# Changes to an antibody Fv directed at a bacterial WYL domain-containing protein

The target, a bacterial WYL domain-containing protein or one domain of it, had the sequence: MLEHIQEKISVITKYDKTTNSVMPVKIRWQGRDYMMKKLAYYHKIRQGRVIQHIFHVTDGNLDFRLRMDSDLLSWTLEEVTDGTPT

The starting antibody Fv had the sequence: VH: QVQLVQSGAEVKKPGSSVKVSCKASGGTDDGFNISWVRQAPGQGLEWMGGIQRGFGITNYAQKFQGRVTITADESSAYMELSSLRSEDTAVYYCATNEYPSLREALWYWGQGTLVTVSS VL: DIQMTQSPSTLSASVGDRVTITCRASQNIYKILAWYQQKPGKAPNLLIYKASKLLTGVPSRFSGSGSGTEFTLTISSLQPDDLATYYCQQFNEDETFGQGTKVEVK

Folding the sequences together gives this model.
């Protein structure tokens, strides 16, 4: 299963000063909360003057691709998958 | 699709250090996570540590904490093991996940680097 | 530290036999587990990820199952090409391996 989404979501993050890193730890999507167990991958994409931060996180059952806009500080859920190859 | 090419075999004396390199090619430019795995002669696979390139976060197996250092640049990762002993004689592999998938596993493996520690 | 205990250490079977290899995690790893095949002198090859997802190109006689702390790799009908050592690996916390299972032809 792979779902392409473009939906703004609520996200709780943690910042760790020792690693200077950010991890989404909880998201709310479709009225349900998902607790993230692992940040699998992080990278940045430049769109004009704005940096989009891309987080690949998992709750252990589903994988989520999240995008954070550095100017608006808004979070968008872009993809949800169960890890099945496409 | 992703190819990992490691540096050549090395012979080292006890107490010295070794640095093995791992060059990635053929994947995306966004980066990838690199894990280091070793295998002593006749033994099983042993995870040593890894690096998450995005934030530069490293994780080390407790057994190697303090002796191993993993670093990376744009195309390569490096594993340095210090205070070498004869039991560190092994084949050292680098391996990575298929990007951009969150399919956690070591999809691509380097060819291995034999490190021999002898007097 | 999550410890992975793999059994048996060595398994002798005939061609055509059903072979089952078990991995037990010391704590819940959900489904964050992979299986590898390794032949002598070669790097390991990935067979299964996320406990049960078969990699494209891996023969369908291979299957994986389990979640939580108990996982199995099954070969439904052993072939000569399947003689190898098999490893499980968890990715929930660090990336620890089981000790391996060597599969031999009786």
């Amino acid at each position: 299963m792979l779902e392409h989404i473009q939906e703004k979501i609520s996200v709780i993050t943690k910042y760790d000063k020792t690693t200077n890193s950010v991890m989404p730890v909880k998201i709310r999507w479709q009225g349900r909360d998902y607790m993230m167990k692992k940040l699998a991958y992080y990278h940045k994409i430049r769109q004009g003057r704005v940096i989009q931060h891309i987080f690949h996180v998992t709750d252990g059952n589903l994988d989520f691709r999240l995008r954070m806009d550095s100017d608006l500080l808004s979070w968008t859920l872009e993809e949800v998958t169960d890890g099945t190859p496409t | 699709q992703v190819q990992l090419v490691q540096s050549g075999a090395e012979v080292k004396k006890p107490g010295s250090s070794v640095k093995v390199s791992c060059k990635a090619s053929g994947g995306t430019d966004d980066g990838f996570n690199i894990s280091w795995v070793r295998q002593a002669p006749g033994q099983g696979l042993e995870w040593m540590g890894g690096i998450q390139r995005g934030f530069g976060i490293t994780n080390y197996a407790q057994k190697f904490q303090g002796r191993v250092t993993i670093t990376a640049d744009e195309s390569s990762a490096y594993m340095e093991l210090s205070s070498l002993r004869s039991e560190d004689t092994a084949v050292y592999y680098c391996a990575t996940n298929e990007y951009p998938s969150l399919r956690e596993a070591l999809w691509y493996w380097g060819q291995g680097t034999l490190v021999t520690v002898s007097s | 530290d999550i410890q992975m205990t793999q059994s048996p250490s060595t398994l002798s079977a005939s061609v055509g036999d059903r072979v089952t290899i078990t991995c037990r995690a010391s704590q819940n790893i959900y489904k964050i587990l992979a299986w590898y095949q390794q032949k002598p002198g070669k790097a390991p090859n990935l067979l299964i990820y996320k406990a049960s997802k078969l990699l494209t190109g891996v023969p369908s006689r291979f299957s994986g199952s389990g979640s939580g702390t108990e996982f199995t790799l099954t070969i439904s009908s052993l072939q000569p090409d399947d003689l190898a050592t098999y490893y499980c690996q968890q990715f929930n916390e660090d990336e620890t391996f089981g000790q391996g299972t060597k599969v031999e032809v009786k």

Numbering is sequential along each chain. The site comprised target strands around Ser21, Lys37 to Lys44, His56, Asp63 and Glu79, with loops including Asp59 to Asn61 and Asp82 to Pro85. All structures and changes in binding described here were computed, not measured. Each variant was compared with its parent, the best design up to that point.

## Leucine in place of light-chain Ile32

This CDR-L1 change was predicted to help binding. The starting Fv could not be placed reliably on the target, whereas the variant docked with its leucine against target Gly60. Moving the side-chain branch away from the backbone may have eased the fit. The variant became the parent.

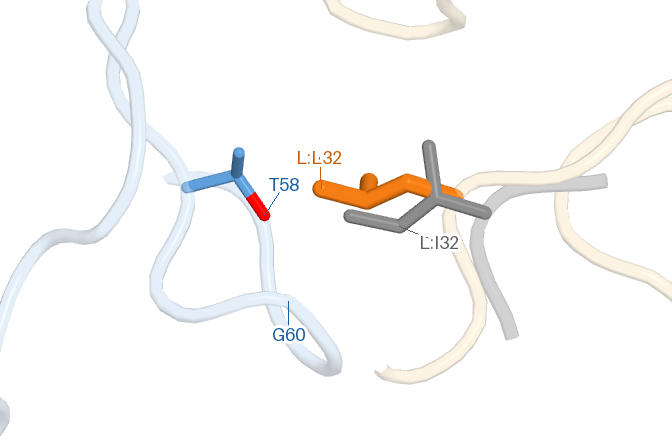
Leucine in place of light-chain Ile32 near target Thr58 and Gly60, with the old side chain gray, the new one orange and target residues blue. In every panel, a dashed line is a polar contact in that particular model; the text counts only contacts that most of the models share.

## Tyrosine in place of heavy-chain Gln52

Once tyrosine was introduced here, the Fv became a much weaker binder in the prediction. The CDR-H2 glutamine had hydrogen-bonded to the backbone of target Leu39, and the variant had no dependable binding mode. A rigid ring probably fitted poorly so close to the strand.

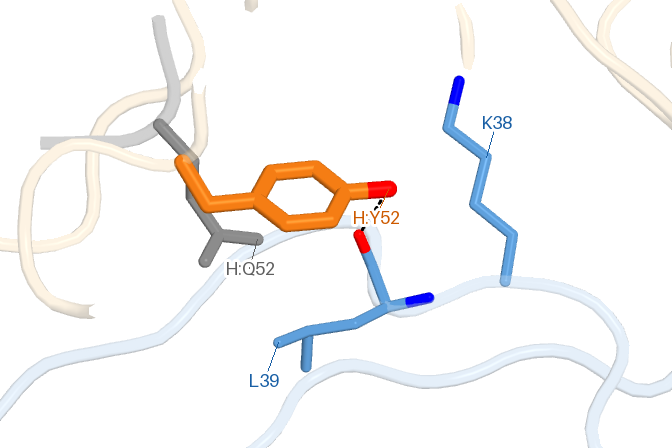
Tyrosine in place of heavy-chain Gln52, with target Lys38 and Leu39.

## Asparagine in place of heavy-chain Asp30

This CDR-H1 change seemed to do nothing for predicted binding. The aspartate had only grazed target Tyr41 and His43, and asparagine made no lasting contact, suggesting that the charge mattered little. The parent was retained.

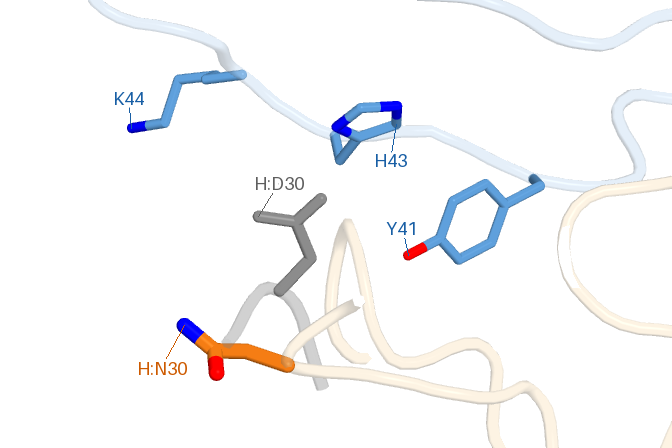
Asparagine in place of heavy-chain Asp30, with target Tyr41, His43 and Lys44.

## Glycine in place of light-chain Leu32

Against the parent, glycine was predicted to leave binding about unchanged. The contact with target Gly60 disappeared and the Fv shifted. Light-chain Tyr30 left target Lys37 and Gly60, and heavy-chain Leu102 left target His56. In exchange, heavy-chain Pro100 met target Asp63 and Thr81, and heavy-chain Ser101 met target Thr58. The earlier gain may thus have owed more to removing isoleucine than to leucine's own contact. Leucine was kept.

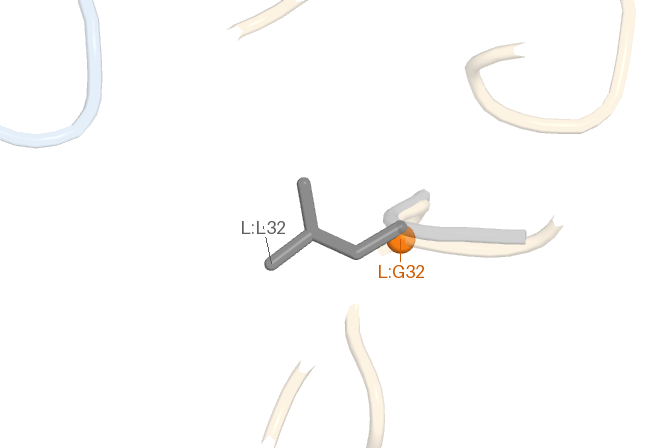
Glycine in place of light-chain Leu32, with the parent overlaid on the new pose and no target residue near enough to draw.

## Isoleucine in place of heavy-chain Asn97

With isoleucine at this CDR-H3 position, the prediction showed far looser binding. The asparagine had made only slight contact with target Ala40, yet the variant lost its defined pose. So light a contact does not explain the result, although a small polar group may be needed beside the target backbone.

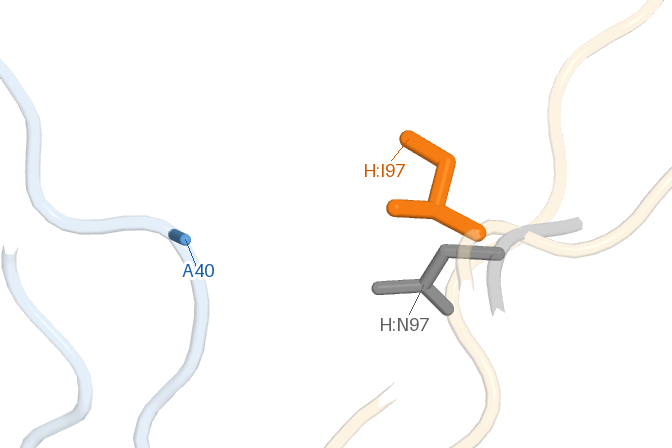
Isoleucine in place of heavy-chain Asn97, with target Ala40.

## Valine in place of heavy-chain Ile57

The computed verdict on valine was essentially unchanged binding. Both residues rested against target Thr19 from CDR-H2, so isoleucine's extra carbon appeared dispensable. The parent stood.

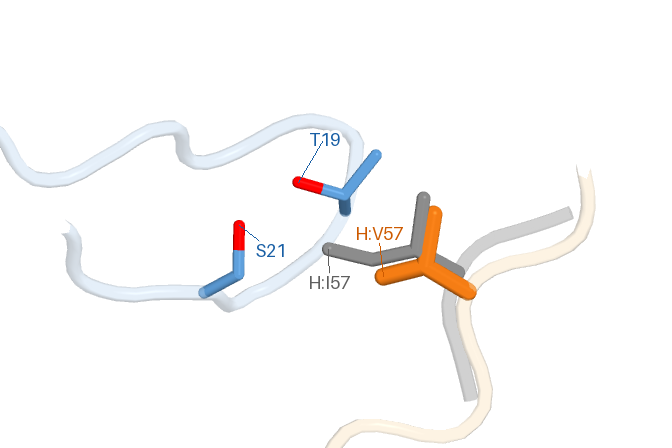
Valine in place of heavy-chain Ile57, with target Thr19 and Ser21.

## Changes at heavy-chain Thr28, Gly31, Asn33 and Phe55

Leucine in place of Thr28, alanine in place of Gly31, aspartate in place of Asn33 and proline in place of Phe55 were together predicted to hurt binding severely. In CDR-H1, Thr28 had made no persistent contact, but the Gly31 backbone had hydrogen-bonded to target Tyr41, and Asn33 to the backbone of target Ala40. In CDR-H2, Phe55 had lain against the target's Ser21, Val22, Leu39, Tyr42 and Phe55. No reliable complex remained, and this variant alone could not show which change was responsible.

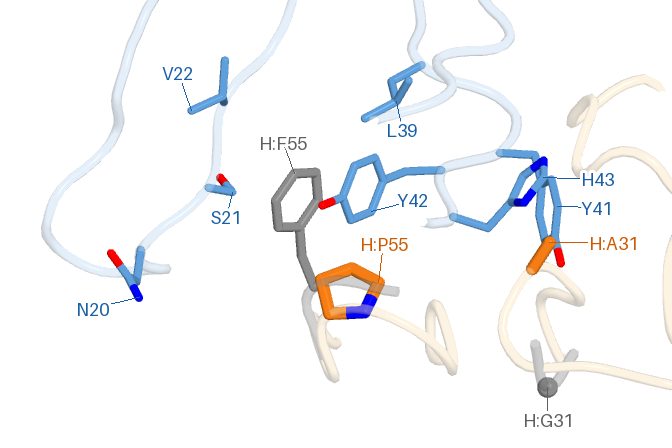
Proline in place of heavy-chain Phe55 and alanine in place of Gly31, overlaid on the parent's pose near target Val22, Leu39, Tyr41 and Tyr42.

## Threonine in place of heavy-chain Ile57

Once threonine was introduced, the modelled Fv bound neither more tightly nor more weakly. Firm contact with target Thr19 gave way to a light touch on Thr19 and Ser21. The position evidently tolerated a hydroxyl on a compact, branched side chain, but isoleucine stayed.

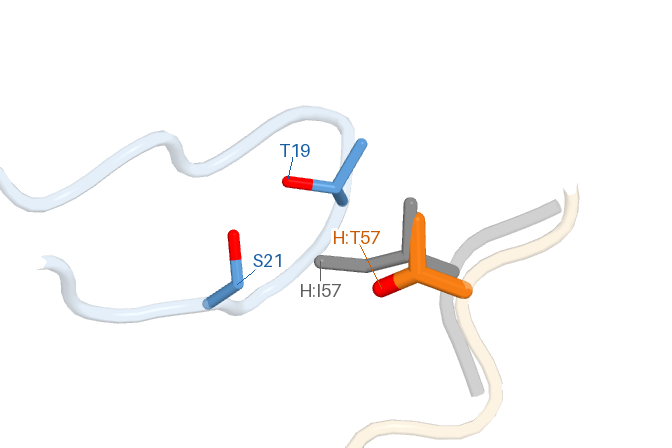
Threonine in place of heavy-chain Ile57, with target Thr19 and Ser21.

## Leucine in place of heavy-chain Gly54

This change seemed to hurt predicted binding badly. The CDR-H2 glycine had just brushed target Tyr42, and with leucine the Fv found no settled position. There may have been no room for the side chain, or the loop may have needed a backbone conformation that favors glycine.

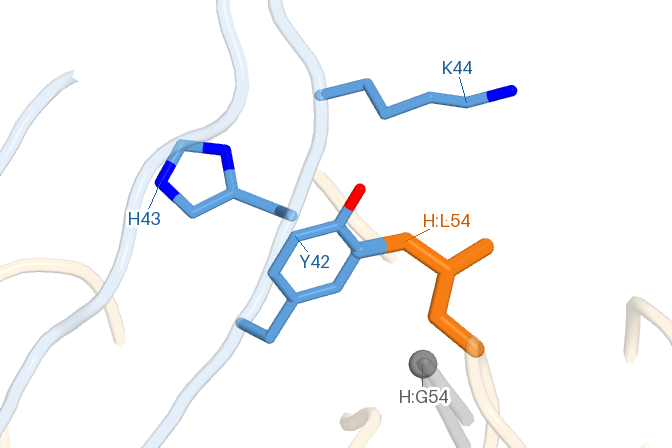
Leucine in place of heavy-chain Gly54, with target Tyr42, His43 and Lys44.

## Isoleucine in place of heavy-chain Gly54

Against the parent, isoleucine was predicted to make the Fv a far poorer binder. The pose that had brought glycine close to target Tyr42 was again lost. Different branching gave no relief, consistent with either crowding or backbone strain.

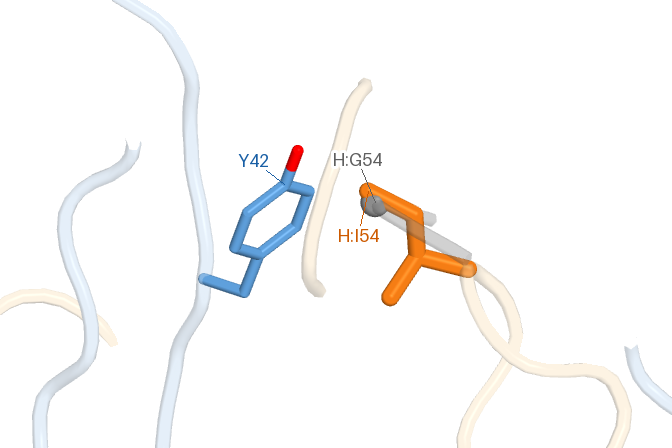
Isoleucine in place of heavy-chain Gly54, with target Tyr42.

## Aspartate in place of heavy-chain Leu102

Introducing aspartate gave much looser binding in the model. The CDR-H3 leucine had leaned on target His56 and Asp63, and the variant could not be docked with confidence. The change probably both removed useful packing and set a negative charge against the target's aspartate.

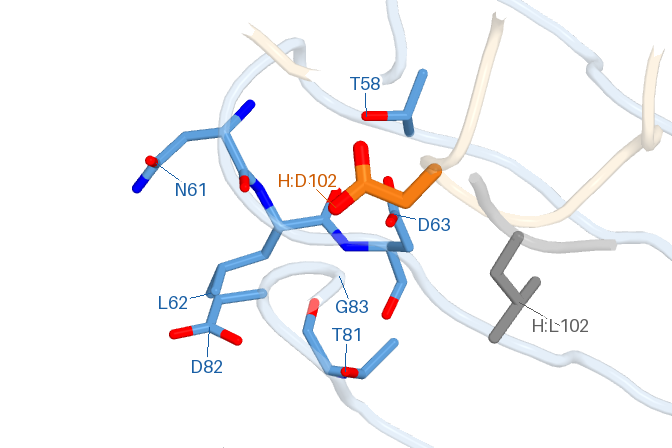
Aspartate in place of heavy-chain Leu102, overlaid on the parent's pose near target Thr58, Asp63, Thr81 and Asp82.

## Glutamine in place of heavy-chain Ile57

The computed verdict on glutamine was greatly reduced binding. Isoleucine had sat against target Thr19, whereas the variant had no clear placement. Since threonine had been tolerated, greater length or the loss of β-branching was a likelier cause than polarity alone.

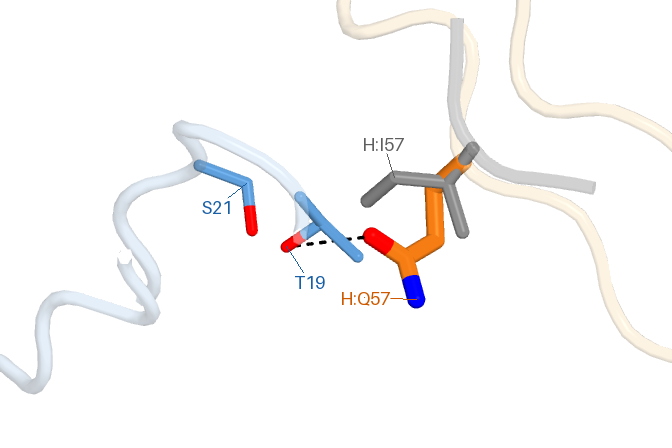
Glutamine in place of heavy-chain Ile57, with target Thr19 and Ser21.

## Proline in place of heavy-chain Phe55

On its own, this change was predicted to hurt binding severely. Proline could hardly cover the largely hydrophobic patch around target Val22, Leu39 and Tyr42 as the aromatic ring had, and it may also have distorted the loop. The pose was lost, so this change sufficed to account for the earlier combined result, leaving the CDR-H1 changes unresolved.

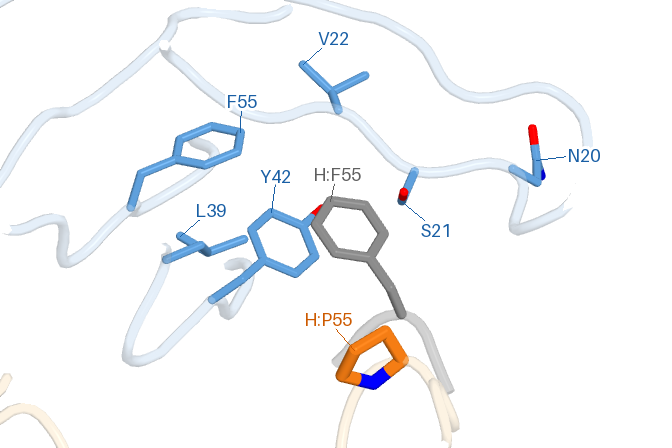
Proline in place of heavy-chain Phe55, overlaid on the parent's pose at target Ser21, Val22, Leu39, Tyr42 and Phe55.

## Changes at heavy-chain Phe55, Tyr99 and Leu102 and light-chain Lys50

Once the heavy chain carried leucine in place of Phe55 and valine in place of both Tyr99 and Leu102, and the light chain tyrosine in place of Lys50, the Fv became a much weaker predicted binder. The heavy-chain changes shrank side chains that had met the target's hydrophobic patch, Tyr41, and His56 and Asp63, respectively. Lys50, in CDR-L2, had formed a salt bridge with target Asp63 and a hydrogen bond to the target Asn61 backbone. Any of these changes could have contributed to the loss of a credible pose.

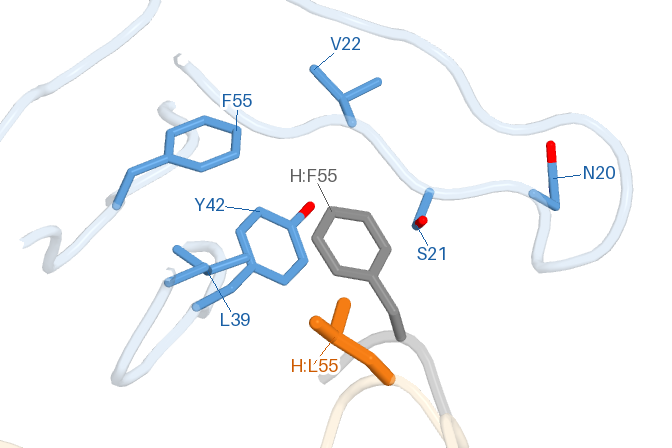
Leucine in place of heavy-chain Phe55, overlaid on the parent's pose at target Val22, Leu39, Tyr42 and Phe55.

## Tyrosine in place of heavy-chain Ile57

This change seemed to do great harm to predicted binding. The pose in which isoleucine met target Thr19 was not reliably recovered. Taken with valine, threonine and glutamine, the result suggested a preference for compact, β-branched residues.

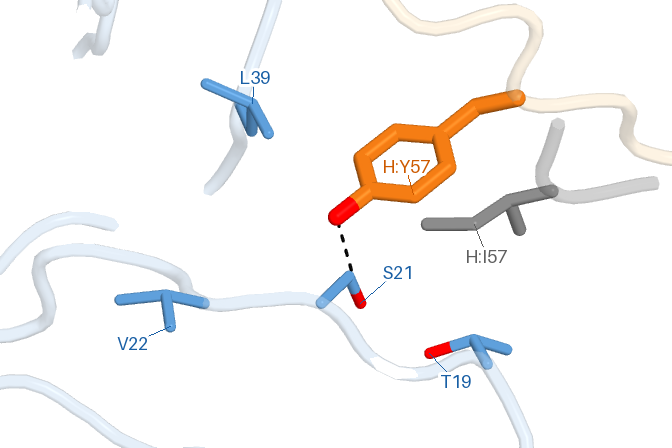
Tyrosine in place of heavy-chain Ile57, with target Thr19, Ser21, Val22 and Leu39.

## Changes at heavy-chain Pro100, Leu102 and Glu104 and light-chain Phe91

Against the parent, heavy-chain glycine in place of Pro100, tyrosine in place of Leu102 and leucine in place of Glu104, with light-chain serine in place of Phe91, were predicted to make the Fv a better binder. In CDR-H3, Tyr102 kept leucine's contacts with target His56 and Asp63, extended to Phe64, Arg65 and Thr81, and hydrogen-bonded to Glu79. A neutral ring with a hydroxyl plausibly suited this broad, partly charged surface.

Heavy-chain Leu104 still lay against target Lys38 and Ala40, without glutamate's salt bridge to Lys38. Heavy-chain Gly100 skimmed target Tyr41, as proline had, and also His56. In CDR-L3, Ser91 preserved a backbone hydrogen bond to target Lys38.

Elsewhere, new hydrogen bonds joined heavy-chain Asp29 to target Tyr41, light-chain Lys31 to target Asn61, and light-chain Lys50 to the target Asp82 backbone. Heavy-chain Gln52 lost its bond to target Leu39, heavy-chain Tyr99 left target Tyr41, and light-chain Tyr49 left target Pro85. No change could be credited individually, and all four were carried forward.

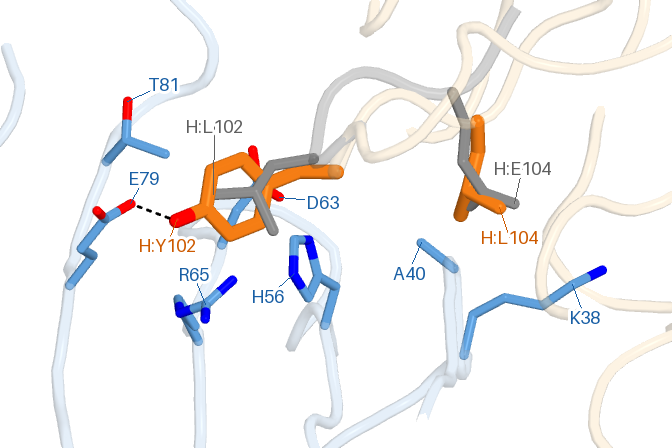
Tyrosine in place of heavy-chain Leu102 and leucine in place of Glu104, with target Lys38, Ala40, His56, Asp63, Arg65, Glu79 and Thr81.

## Proline in place of heavy-chain Tyr99

Introducing proline gave tighter binding in the model. The tyrosine no longer held any consistent contact, and proline only grazed target Tyr41. The gain may therefore have come from stiffening CDR-H3 in a suitable shape. This variant became the parent.

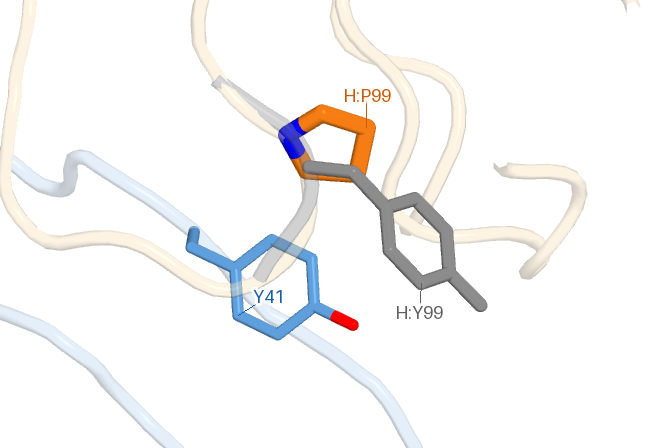
Proline in place of heavy-chain Tyr99, with target Tyr41.

## Serine in place of light-chain Asn92

The computed verdict on serine was improved binding. Both residues made only marginal contact from CDR-L3 with target Lys37 and Lys38, so the contacts offered no explanation. Serine was retained.

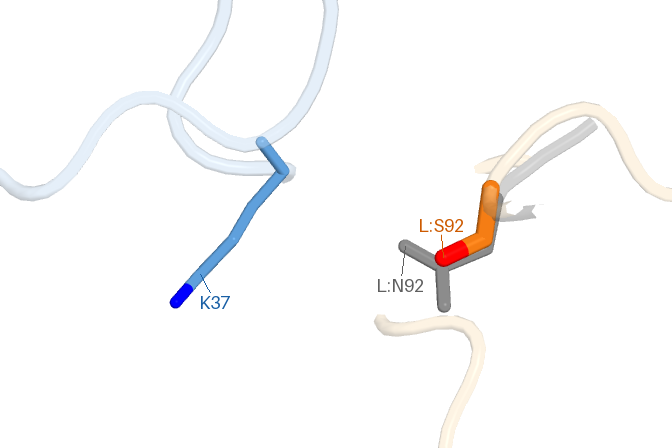
Serine in place of light-chain Asn92, with target Lys37.

## What the target wants from a binder

The best design carried heavy-chain Pro99, Gly100, Tyr102 and Leu104 and light-chain Leu32, Ser91 and Ser92. It had a confidently modelled interface and far better predicted binding than the start.

Its sequence was: VH: QVQLVQSGAEVKKPGSSVKVSCKASGGTDDGFNISWVRQAPGQGLEWMGGIQRGFGITNYAQKFQGRVTITADESSAYMELSSLRSEDTAVYYCATNEPGSYRLALWYWGQGTLVTVSS VL: DIQMTQSPSTLSASVGDRVTITCRASQNIYKLLAWYQQKPGKAPNLLIYKASKLLTGVPSRFSGSGSGTEFTLTISSLQPDDLATYYCQQSSEDETFGQGTKVEVK

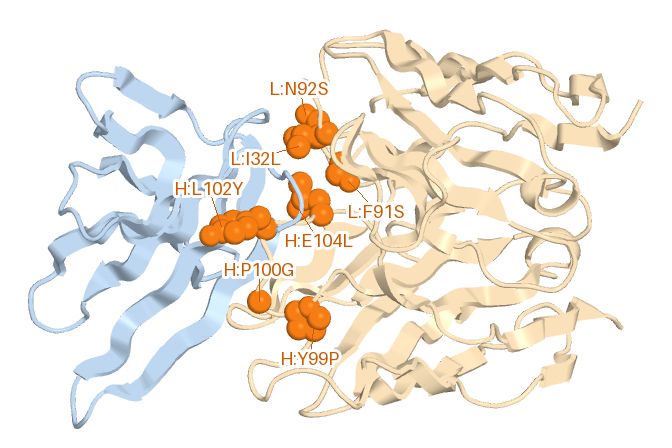
The final complex, with the target pale blue, the Fv pale orange and side chains differing from the start as orange spheres.

In the heavy chain, the predictions favored phenylalanine at 55 on the target's hydrophobic patch, flanked by glycine at 54 and a compact, β-branched residue at 57. Asn33 and Asn97 both hydrogen-bonded to the target Ala40 backbone in the final model, suggesting a need for small polar side chains there. In CDR-H3, proline was favored at 99. Tyrosine at 102, spanning target His56 to Glu79, and leucine at 104, against target Lys38 and Ala40, were supported only as part of a group.

The light chain supplied complementary charges, with Lys50 pairing with target Asp63 and Glu95 with target Lys38, which also bonded to the backbone of light-chain Ser91 and Asp94. Light-chain Tyr30, Lys31 and Leu32 held the target's Gly60 loop, while light-chain Tyr49, Lys50 and Lys53 hydrogen-bonded along target Asp82 to Thr84. Most of these residues were never varied alone.

The predictions argued against isoleucine at light-chain 32 and, in the heavy chain, against tyrosine at 52, bulky residues at 54, proline at 55, long or aromatic side chains at 57, isoleucine at 97 and a negative charge at 102.